The target is Plasmid stabilization protein, from Eubacteriales.

Target sequence: MIIEYLEAALSDLDNITDYYYITFGIDSAQKIYEQIRETVSRLERFPNSGTPSKDRLLKLLGYKEIYSGRFVIVYRADEGEGKVFINHIADTQTDYPNLFK

Starting nanobody, numbered sequentially along its chain: EVQVVESGGGLVQPGGSLRLSCAASGFTSSFSKYAIAWYRQAPGNQHERVAIILDESTRAYRDSVKGRFTISRDNAKNTGYLQMNSLKSEDTAVYYCATSESPEIFSDDKIKYWGQGTQVTVSS

Structure prediction before any mutation:
């Protein structure tokens, strides 16, 4: 399957990597980026490996979650298009259901 | 030093198609480690990201081009592509290829390597 980041997920990833760059330096930013990218890359072959979303509405809409350390990646697989859409990447301490509205 | 050169721009009627190429060279490591992005800028506007390809199976698109544009790459040829279908007058811009080895590809102010641009004009 093809992995496609939505614009919100790109913004999330940019914000995360920028925070690490400013706080800990470029090596830390690259490491967190590669960690998240590696986790997301598994969805290419295993699009259903995530857990259904904890939010009832998102679960009914078919959203799933995978974790990369403290970060949650919210996604949806669309078998009709052969695509996995990455919707959001959030810190697990964030009120993540409100990020998707 | 890494260099990228765009080609394939031109004049086309609305509904037409163009295929842009981004030829890359000068890598100190494998081209496969570099993400490729396409940006565009119309006169009087800020530049905007059109599409990103991280690897052959991972990509992202601006909402306004989804379903019309397809980004791809051929790592054996060190080349990225942007297939543009169903072109509209609003797609008229200079298109720039950009590349970076690390997460900088997501931020235009952090991208290290830019081409000089290729003009795309959609006019009836």
């Amino acid at each position: 399957m093809i992995i496609e980041y939505l614009e919100a997920a790109l913004s999330d990833l940019d914000n995360i990597t920028d925070y690490y760059y400013i706080t800990f330096g470029i090596d830390s930013a690259q490491k967190i980026y590669e960690q998240i990218r590696e986790t997301v890359s598994r969805l290419e072959r295993f699009p259903n490996s995530g857990t259904p979303s904890k939010d009832r509405l998102l679960k009914l809409l078919g959203y799933k979650e995978i974790y990369s350390g403290r970060f949650v990646i919210v996604y949806r697989a669309d078998e009709g298009e052969g695509k996995v859409f990455i919707n959001h990447i959030a810190d697990t301490q964030t009120d993540y259901p409100n990020l998707f509205k | 030093e890494v260099q990228v050169v765009e080609s394939g721009g031109g004049l086309v009627q609305p509904g037409g198609s163009l295929r842009l190429s981004c030829a890359a060279s000068g890598f100190t490591s494998s081209f496969s480690k570099y993400a490729i992005a396409w940006y565009r800028q119309a006169p009087g506007n800020q530049h905007e990201r059109v599409a990103i390809i991280l690897d052959e199976s991972t990509r992202a698109y601006r909402d306004s081009v989804k379903g019309r544009f397809t980004i791809s790459r051929d790592n054996a040829k060190n080349t990225g592509y942007l297939q543009m279908n169903s072109l509209k007058s609003e797609d008229t811009a200079v298109y720039y290829c950009a590349t970076s080895e690390s997460p900088e590809i997501f931020s235009d102010d952090k991208i290290k390597y830019w081409g000089q641009g290729t003009q795309v004009t959609v006019s009836s």

Every structure and binding effect described here is computed rather than measured.

## Candidate 1: S57L and Y61K

With S57L and Y61K, the binder is predicted to hold the target more loosely. In the starting CDR2 loop, Ser57 hydrogen-bonds to target Glu44 and pairs its backbone with target Ile3, while Tyr61 rests against target Glu4. Lysine might seem a natural partner for that glutamate, but the variant cannot be placed reliably, so neither swap can be singled out. The starting sequence remains the working design.

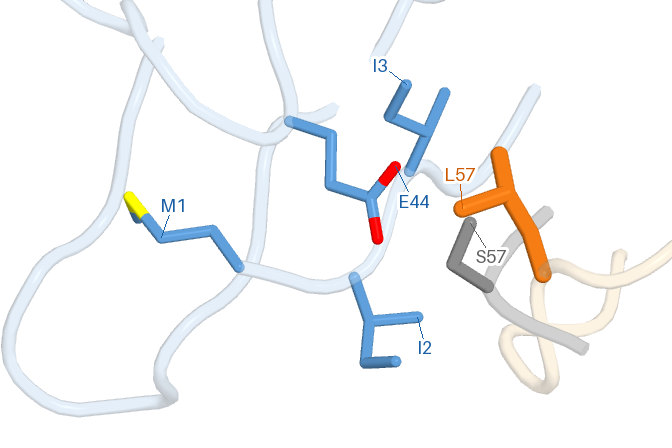
S57L is overlaid on the earlier pose near target Ile2, Ile3 and Glu44, with the old side chain gray, the new one orange and target residues blue. The close-ups each come from a single predicted structure, whose polar contacts are dashed; the text goes by what most predictions agree on, which may be fewer bonds.

## Candidate 2: Y61F and F106Y

Y61F with F106Y probably leaves the binder less tightly bound, according to the prediction. One swap removes a hydroxyl beside target Glu4. The other adds one in CDR3, where Phe106 lies against the target's helical residues Leu10, Leu13, Asp14 and Tyr33. Burying a hydroxyl among leucines can be costly, although no dependable structure supports that explanation here. Both swaps are dropped.

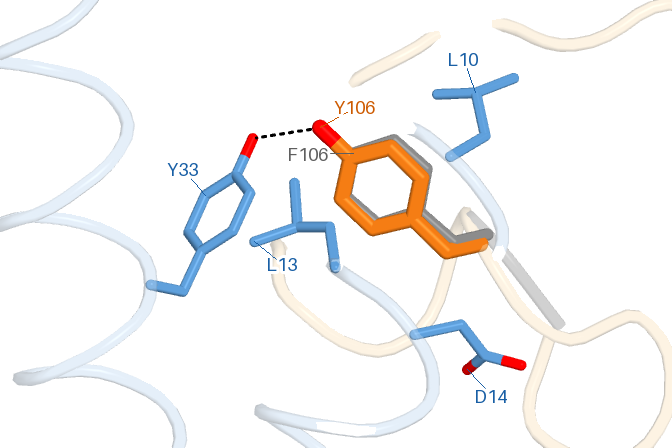
F106Y is shown with target Leu10, Leu13, Asp14 and Tyr33.

## Candidate 3: L54V and T58R

The pair L54V and T58R appears detrimental to predicted binding. Binder Leu54 hydrogen-bonds through its backbone to target Arg37, and binder Thr58 sits against Ile3 and Tyr5 on a target strand. A long, charged arginine may fit poorly in the threonine's place, but the new contacts are uncertain and valine could also contribute. The working design stays unchanged.

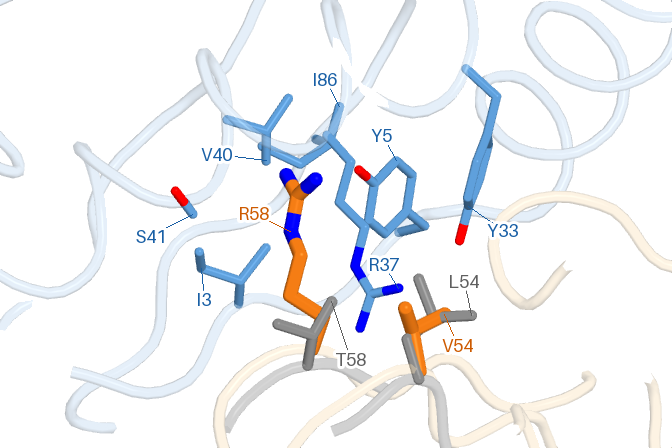
T58R and L54V are overlaid on the earlier pose near target Ile3, Tyr5, Tyr33 and Arg37.

## Candidate 4: L54G and A60F

Given L54G and A60F, the binder is now expected to bind less readily. Its small Ala60 touches target Tyr5 and Leu10, where a phenyl ring might be crowded, and glycine at 54 could make CDR2 floppier. Both ideas are conjecture, since modelling yields no trustworthy arrangement of the complex. Neither swap is kept.

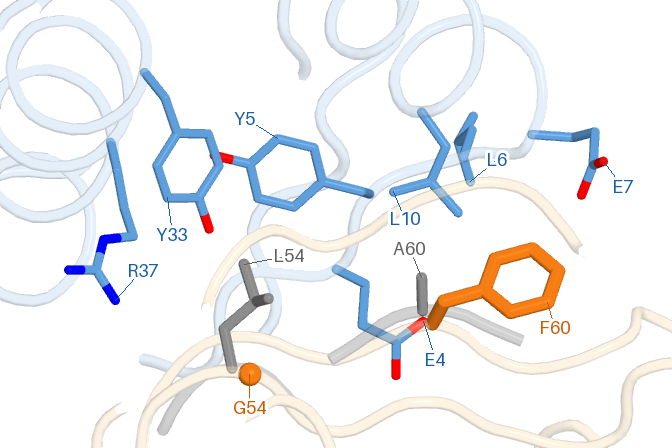
A60F and L54G are shown with target Tyr5, Leu10, Tyr33 and Arg37.

## Candidate 5: D55Q and E56D

For D55Q with E56D, the prediction is looser binding. Binder Asp55 forms a salt bridge with target Arg37, whereas binder Glu56 only grazes target Ile2. Neutral glutamine cannot preserve the charge pair, which makes it the likelier cause, though the swaps come together and the variant's placement is unresolved. The working design keeps Asp55 and Glu56.

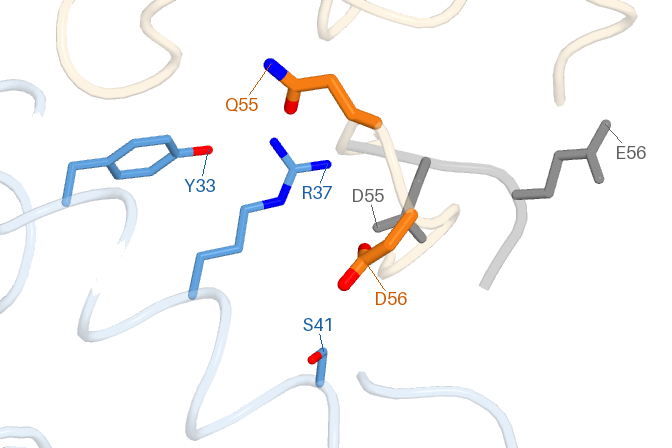
E56D and D55Q are overlaid on the earlier pose beside target Tyr33, Arg37 and Ser41.

## Candidate 6: S57I and R59I

S57I and R59I are predicted to leave the binder more tightly bound. Ile57 gives up serine's hydrogen bond to target Glu44 but still leans on that residue. Ile59 retains arginine's contact with target Ile2 and adds one with Glu4. The backbone hydrogen bonds to target Ile3 and Tyr5 persist.

Isoleucine branches at its beta carbon and favors an extended backbone, so it plausibly suits this strand pairing while supplying nonpolar surface. The credit belongs to the pair, and both enter the working design.

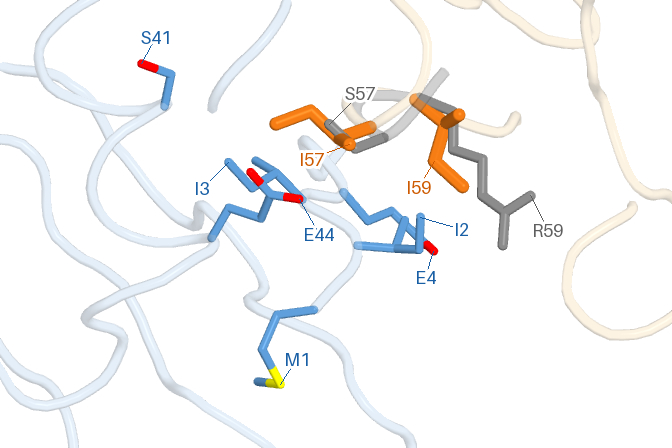
R59I and S57I are shown with target Ile2, Ile3, Glu4 and Glu44.

## Candidate 7: F106L and K110R

Together, F106L and K110R appear highly beneficial to modelled binding. In CDR3, Leu106 meets the same target residues as the phenylalanine: Leu10, Leu13, Asp14 and Tyr33. Arg110 preserves lysine's salt bridge to target Asp18 and also lies against Tyr21. Elsewhere, binder Arg49 gains contact with target Leu10 as binder Ala60 loses it, and binder Ser107 loses its hydrogen bond to target Asp14.

Leucine may fit the helical surface more comfortably, and arginine's flat guanidinium group suits an aromatic neighbor, but their contributions cannot be separated. Both are carried forward.

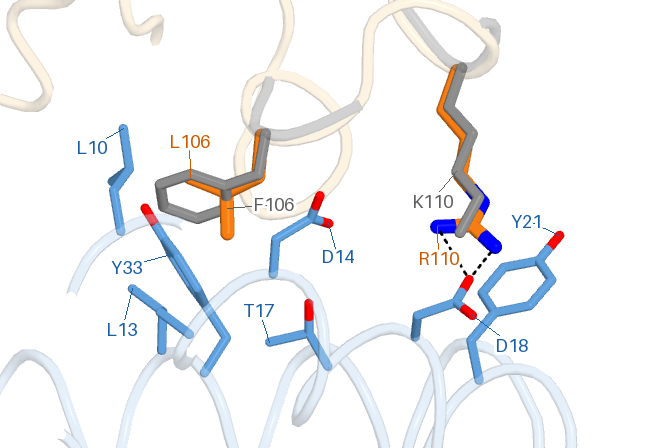
F106L and K110R are shown with target Leu10, Leu13, Asp14, Asp18, Tyr21 and Tyr33.

## Candidate 8: D55E

With D55E alone, the binder is now predicted to bind far less readily. Glu55 still forms the salt bridge to target Arg37 and even presses against it, while binder Thr58 loses contact with target Ile3. The extra methylene may nudge CDR2 out of its preferred fit, though these modest changes do not fully explain so large an effect. Conserving charge is evidently not enough, and Asp55 stays.

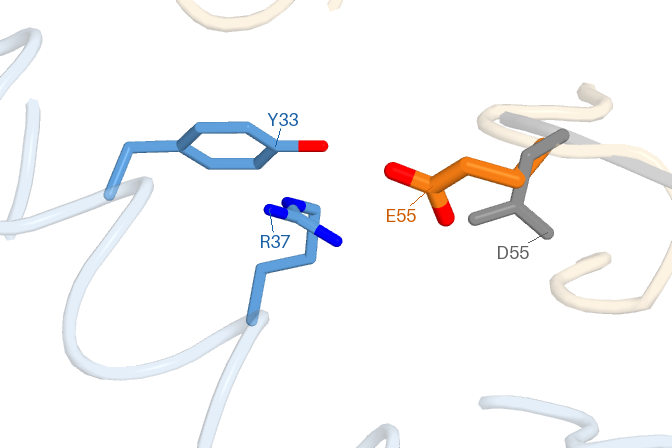
D55E is shown beside target Tyr33 and Arg37.

## Candidate 9: I59V

As for I59V, computed binding is about that of the working design. Valine loses the contact with target Ile2 but keeps the one with Glu4, along with the backbone bonds to target Ile3 and Tyr5. This suggests that reaching Ile2 matters little. Ile59 is retained.

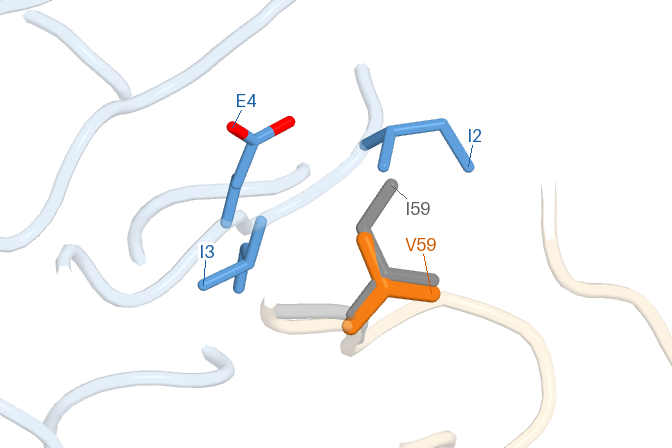
I59V is shown with target Ile2, Ile3 and Glu4.

## Candidate 10: S107R

S107R is expected to leave the binder holding the target more tightly. In the working design, Ser107 only brushes target Asp14. Arginine lies against both Asp14 and Asp18 and forms a salt bridge with each. These target acids sit about one helical turn apart, so a long, positive side chain can span them. That probably accounts for the gain, even though binder Arg49 loses contact with target Leu10. Arg107 joins the working design.

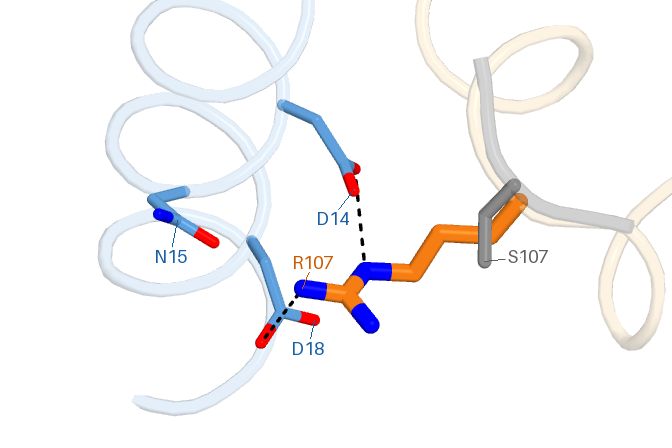
S107R is shown with target Asp14, Asn15 and Asp18.

## Candidate 11: L54I and S102N

L54I with S102N appears harmful to predicted binding. Binder position 54 stays marginal, skimming target Leu10 and Tyr33 instead of Tyr5 and Tyr33. In CDR3, Asn102 still touches target Tyr33 but lacks serine's hydrogen bond to it. The salt bridge from binder Asp55 to target Arg37 also disappears. These polar losses may outweigh new contacts with target Leu10 and Ser41, and the pair is set aside.

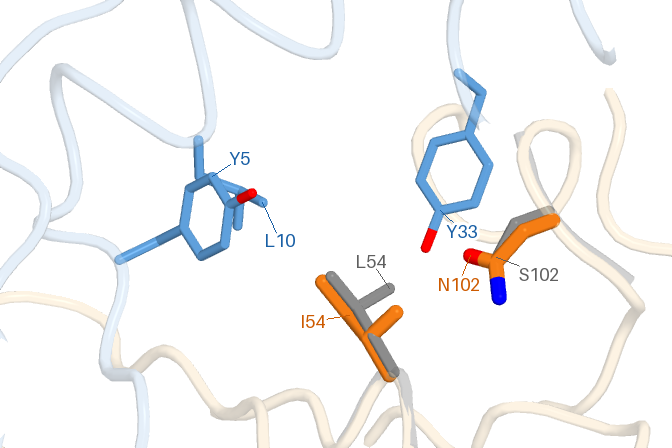
S102N and L54I are shown with target Tyr5, Leu10 and Tyr33.

## Candidate 12: I59L

Carrying I59L, the binder is modelled to bind much as before. Leucine reproduces isoleucine's contacts with target Ile2 and Glu4 and its backbone bonds to Ile3 and Tyr5. Taken with valine, this suggests that position 59 accepts several aliphatic shapes and does not require beta branching. The working design keeps Ile59.

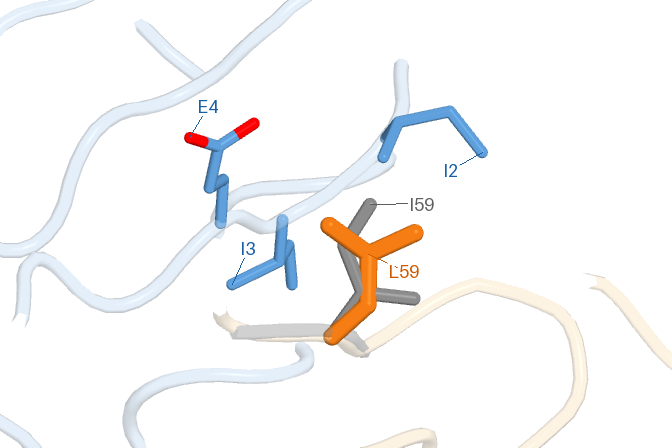
I59L is shown with target Ile2, Ile3 and Glu4.

## Candidate 13: S102F and E104Y

With S102F and E104Y, the predicted hold on the target is looser. Phe102 spreads across target Thr17, Ala29, Gln30 and Tyr33 but forfeits serine's hydrogen bond. Tyr104 trades glutamate's contact with target Ile26 for a hydrogen bond to Tyr21.

The binder also shifts. Its Arg49 forms a salt bridge with target Glu7, and its Leu54 and Asp55 engage target Tyr33. Along the target strand, however, Ile3 loses its backbone bond to binder Ile57 and its contact with Thr58, and Ile2 parts from binder Ile59. Added bulk in CDR3 may thus disturb the CDR2 pairing. Neither swap is kept.

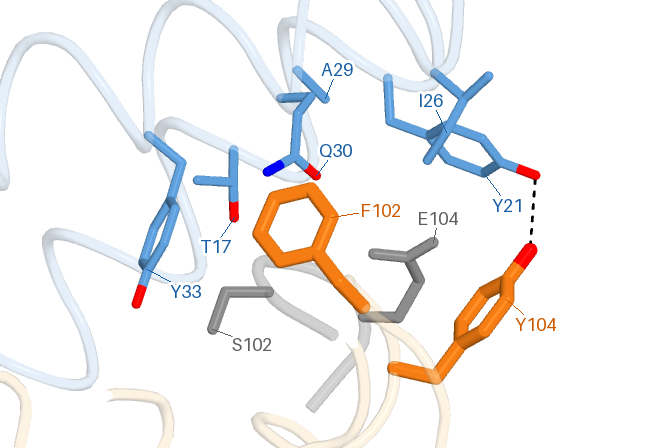
S102F and E104Y are shown with target Thr17, Tyr21, Ile26, Ala29, Gln30 and Tyr33.

## Candidate 14: T58V

T58V probably leaves the binder less tightly bound, by prediction. Valine has nearly threonine's shape and touches the same target residues, Ile3 and Tyr5, so the contacts do not explain the decline. The chemical difference is a methyl in place of a hydroxyl, which hints that the hydroxyl is useful. Thr58 stays.

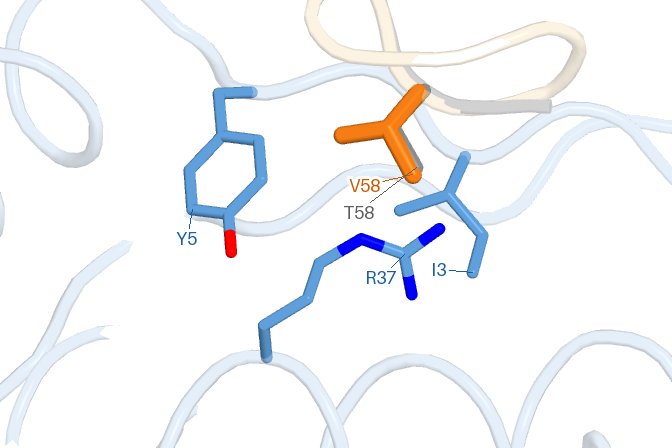
T58V is shown with target Ile3, Tyr5 and Arg37.

## Candidate 15: L54Y and E56H

L54Y with E56H appears severely detrimental to computed binding. Where Leu54 hardly reaches the target, Tyr54 presses against its Tyr5, Tyr33 and Arg37. His56, like the glutamate, only skims target Ile2. Although other contacts form with target Leu10 and Ile2, binder Asp55 loses its salt bridge to Arg37, and binder Ser102 loses both its hydrogen bond and its packing with Tyr33. The new tyrosine may displace these partners, though histidine's role is not isolated. Both swaps are dropped.

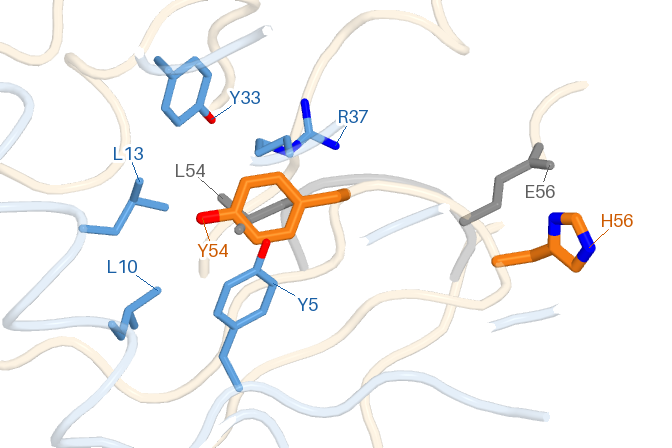
L54Y and E56H are shown with target Tyr5, Leu10, Leu13, Tyr33 and Arg37.

## Candidate 16: I59Y and S102L

After I59Y and S102L, the binder is expected to bind less readily. Tyr59 keeps the backbone pairing and the contact with target Ile2 but loses Glu4. Leu102 touches target Tyr33 without serine's hydrogen bond. Binder Pro103 also leaves Tyr33, and binder Asp55 loses its bridge to target Arg37. A salt bridge from binder Lys66 to target Glu4 and added contacts with target Tyr5 and Ser41 apparently fail to compensate. The working design is unchanged.

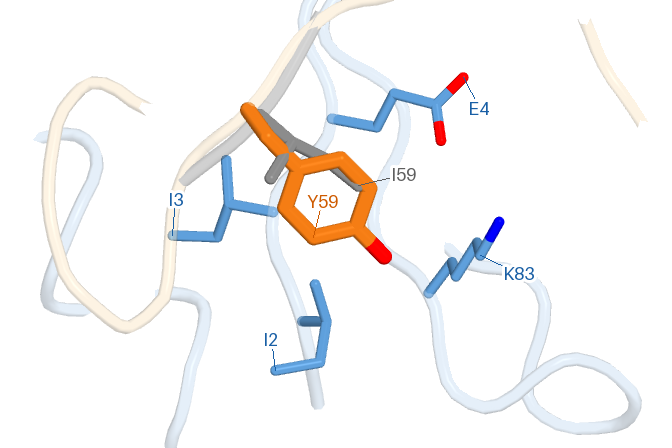
I59Y is shown with target Ile2, Ile3, Glu4 and Lys83.

## What the predictions favor

Candidate 10 ranks highest in the series. It carries S57I, R59I, F106L, S107R and K110R, has a confidently modelled interface, and is predicted to bind far better than the start.

Final sequence: EVQVVESGGGLVQPGGSLRLSCAASGFTSSFSKYAIAWYRQAPGNQHERVAIILDEITIAYRDSVKGRFTISRDNAKNTGYLQMNSLKSEDTAVYYCATSESPEILRDDRIKYWGQGTQVTVSS

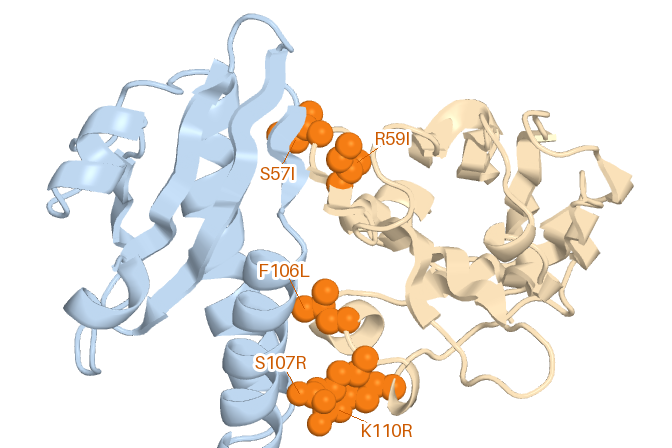
The final complex shows the target in pale blue and the binder in pale orange, with side chains that differ from the start as orange spheres.

In CDR2, the predictions favor backbone pairing with target Ile3 and Tyr5, supported by isoleucine at binder position 57, threonine at 58, and isoleucine, leucine or valine at 59. Binder Ala60 and Tyr61 continue along target Tyr5 and Glu4. Binder position 55 does best with the short acid aspartate facing target Arg37.

In CDR3, they favor Leu106 against target Leu10 and Leu13, Arg107 spanning target Asp14 and Asp18, and Arg110 meeting target Asp18 and Tyr21. The binder's small, polar Ser102 hydrogen-bonds to target Tyr33, with binder Pro103 nestled alongside.

The predictions disfavor lengthening the binder's Asp55 or replacing the hydroxyl of its Thr58. With less certainty, because the swaps come in pairs, they also disfavor aromatic bulk at binder positions 54 and 60 and larger side chains at 102. Extra contact does not appear to pay when it costs the strand pairing, the salt bridge to target Arg37 or the hydrogen bond to target Tyr33.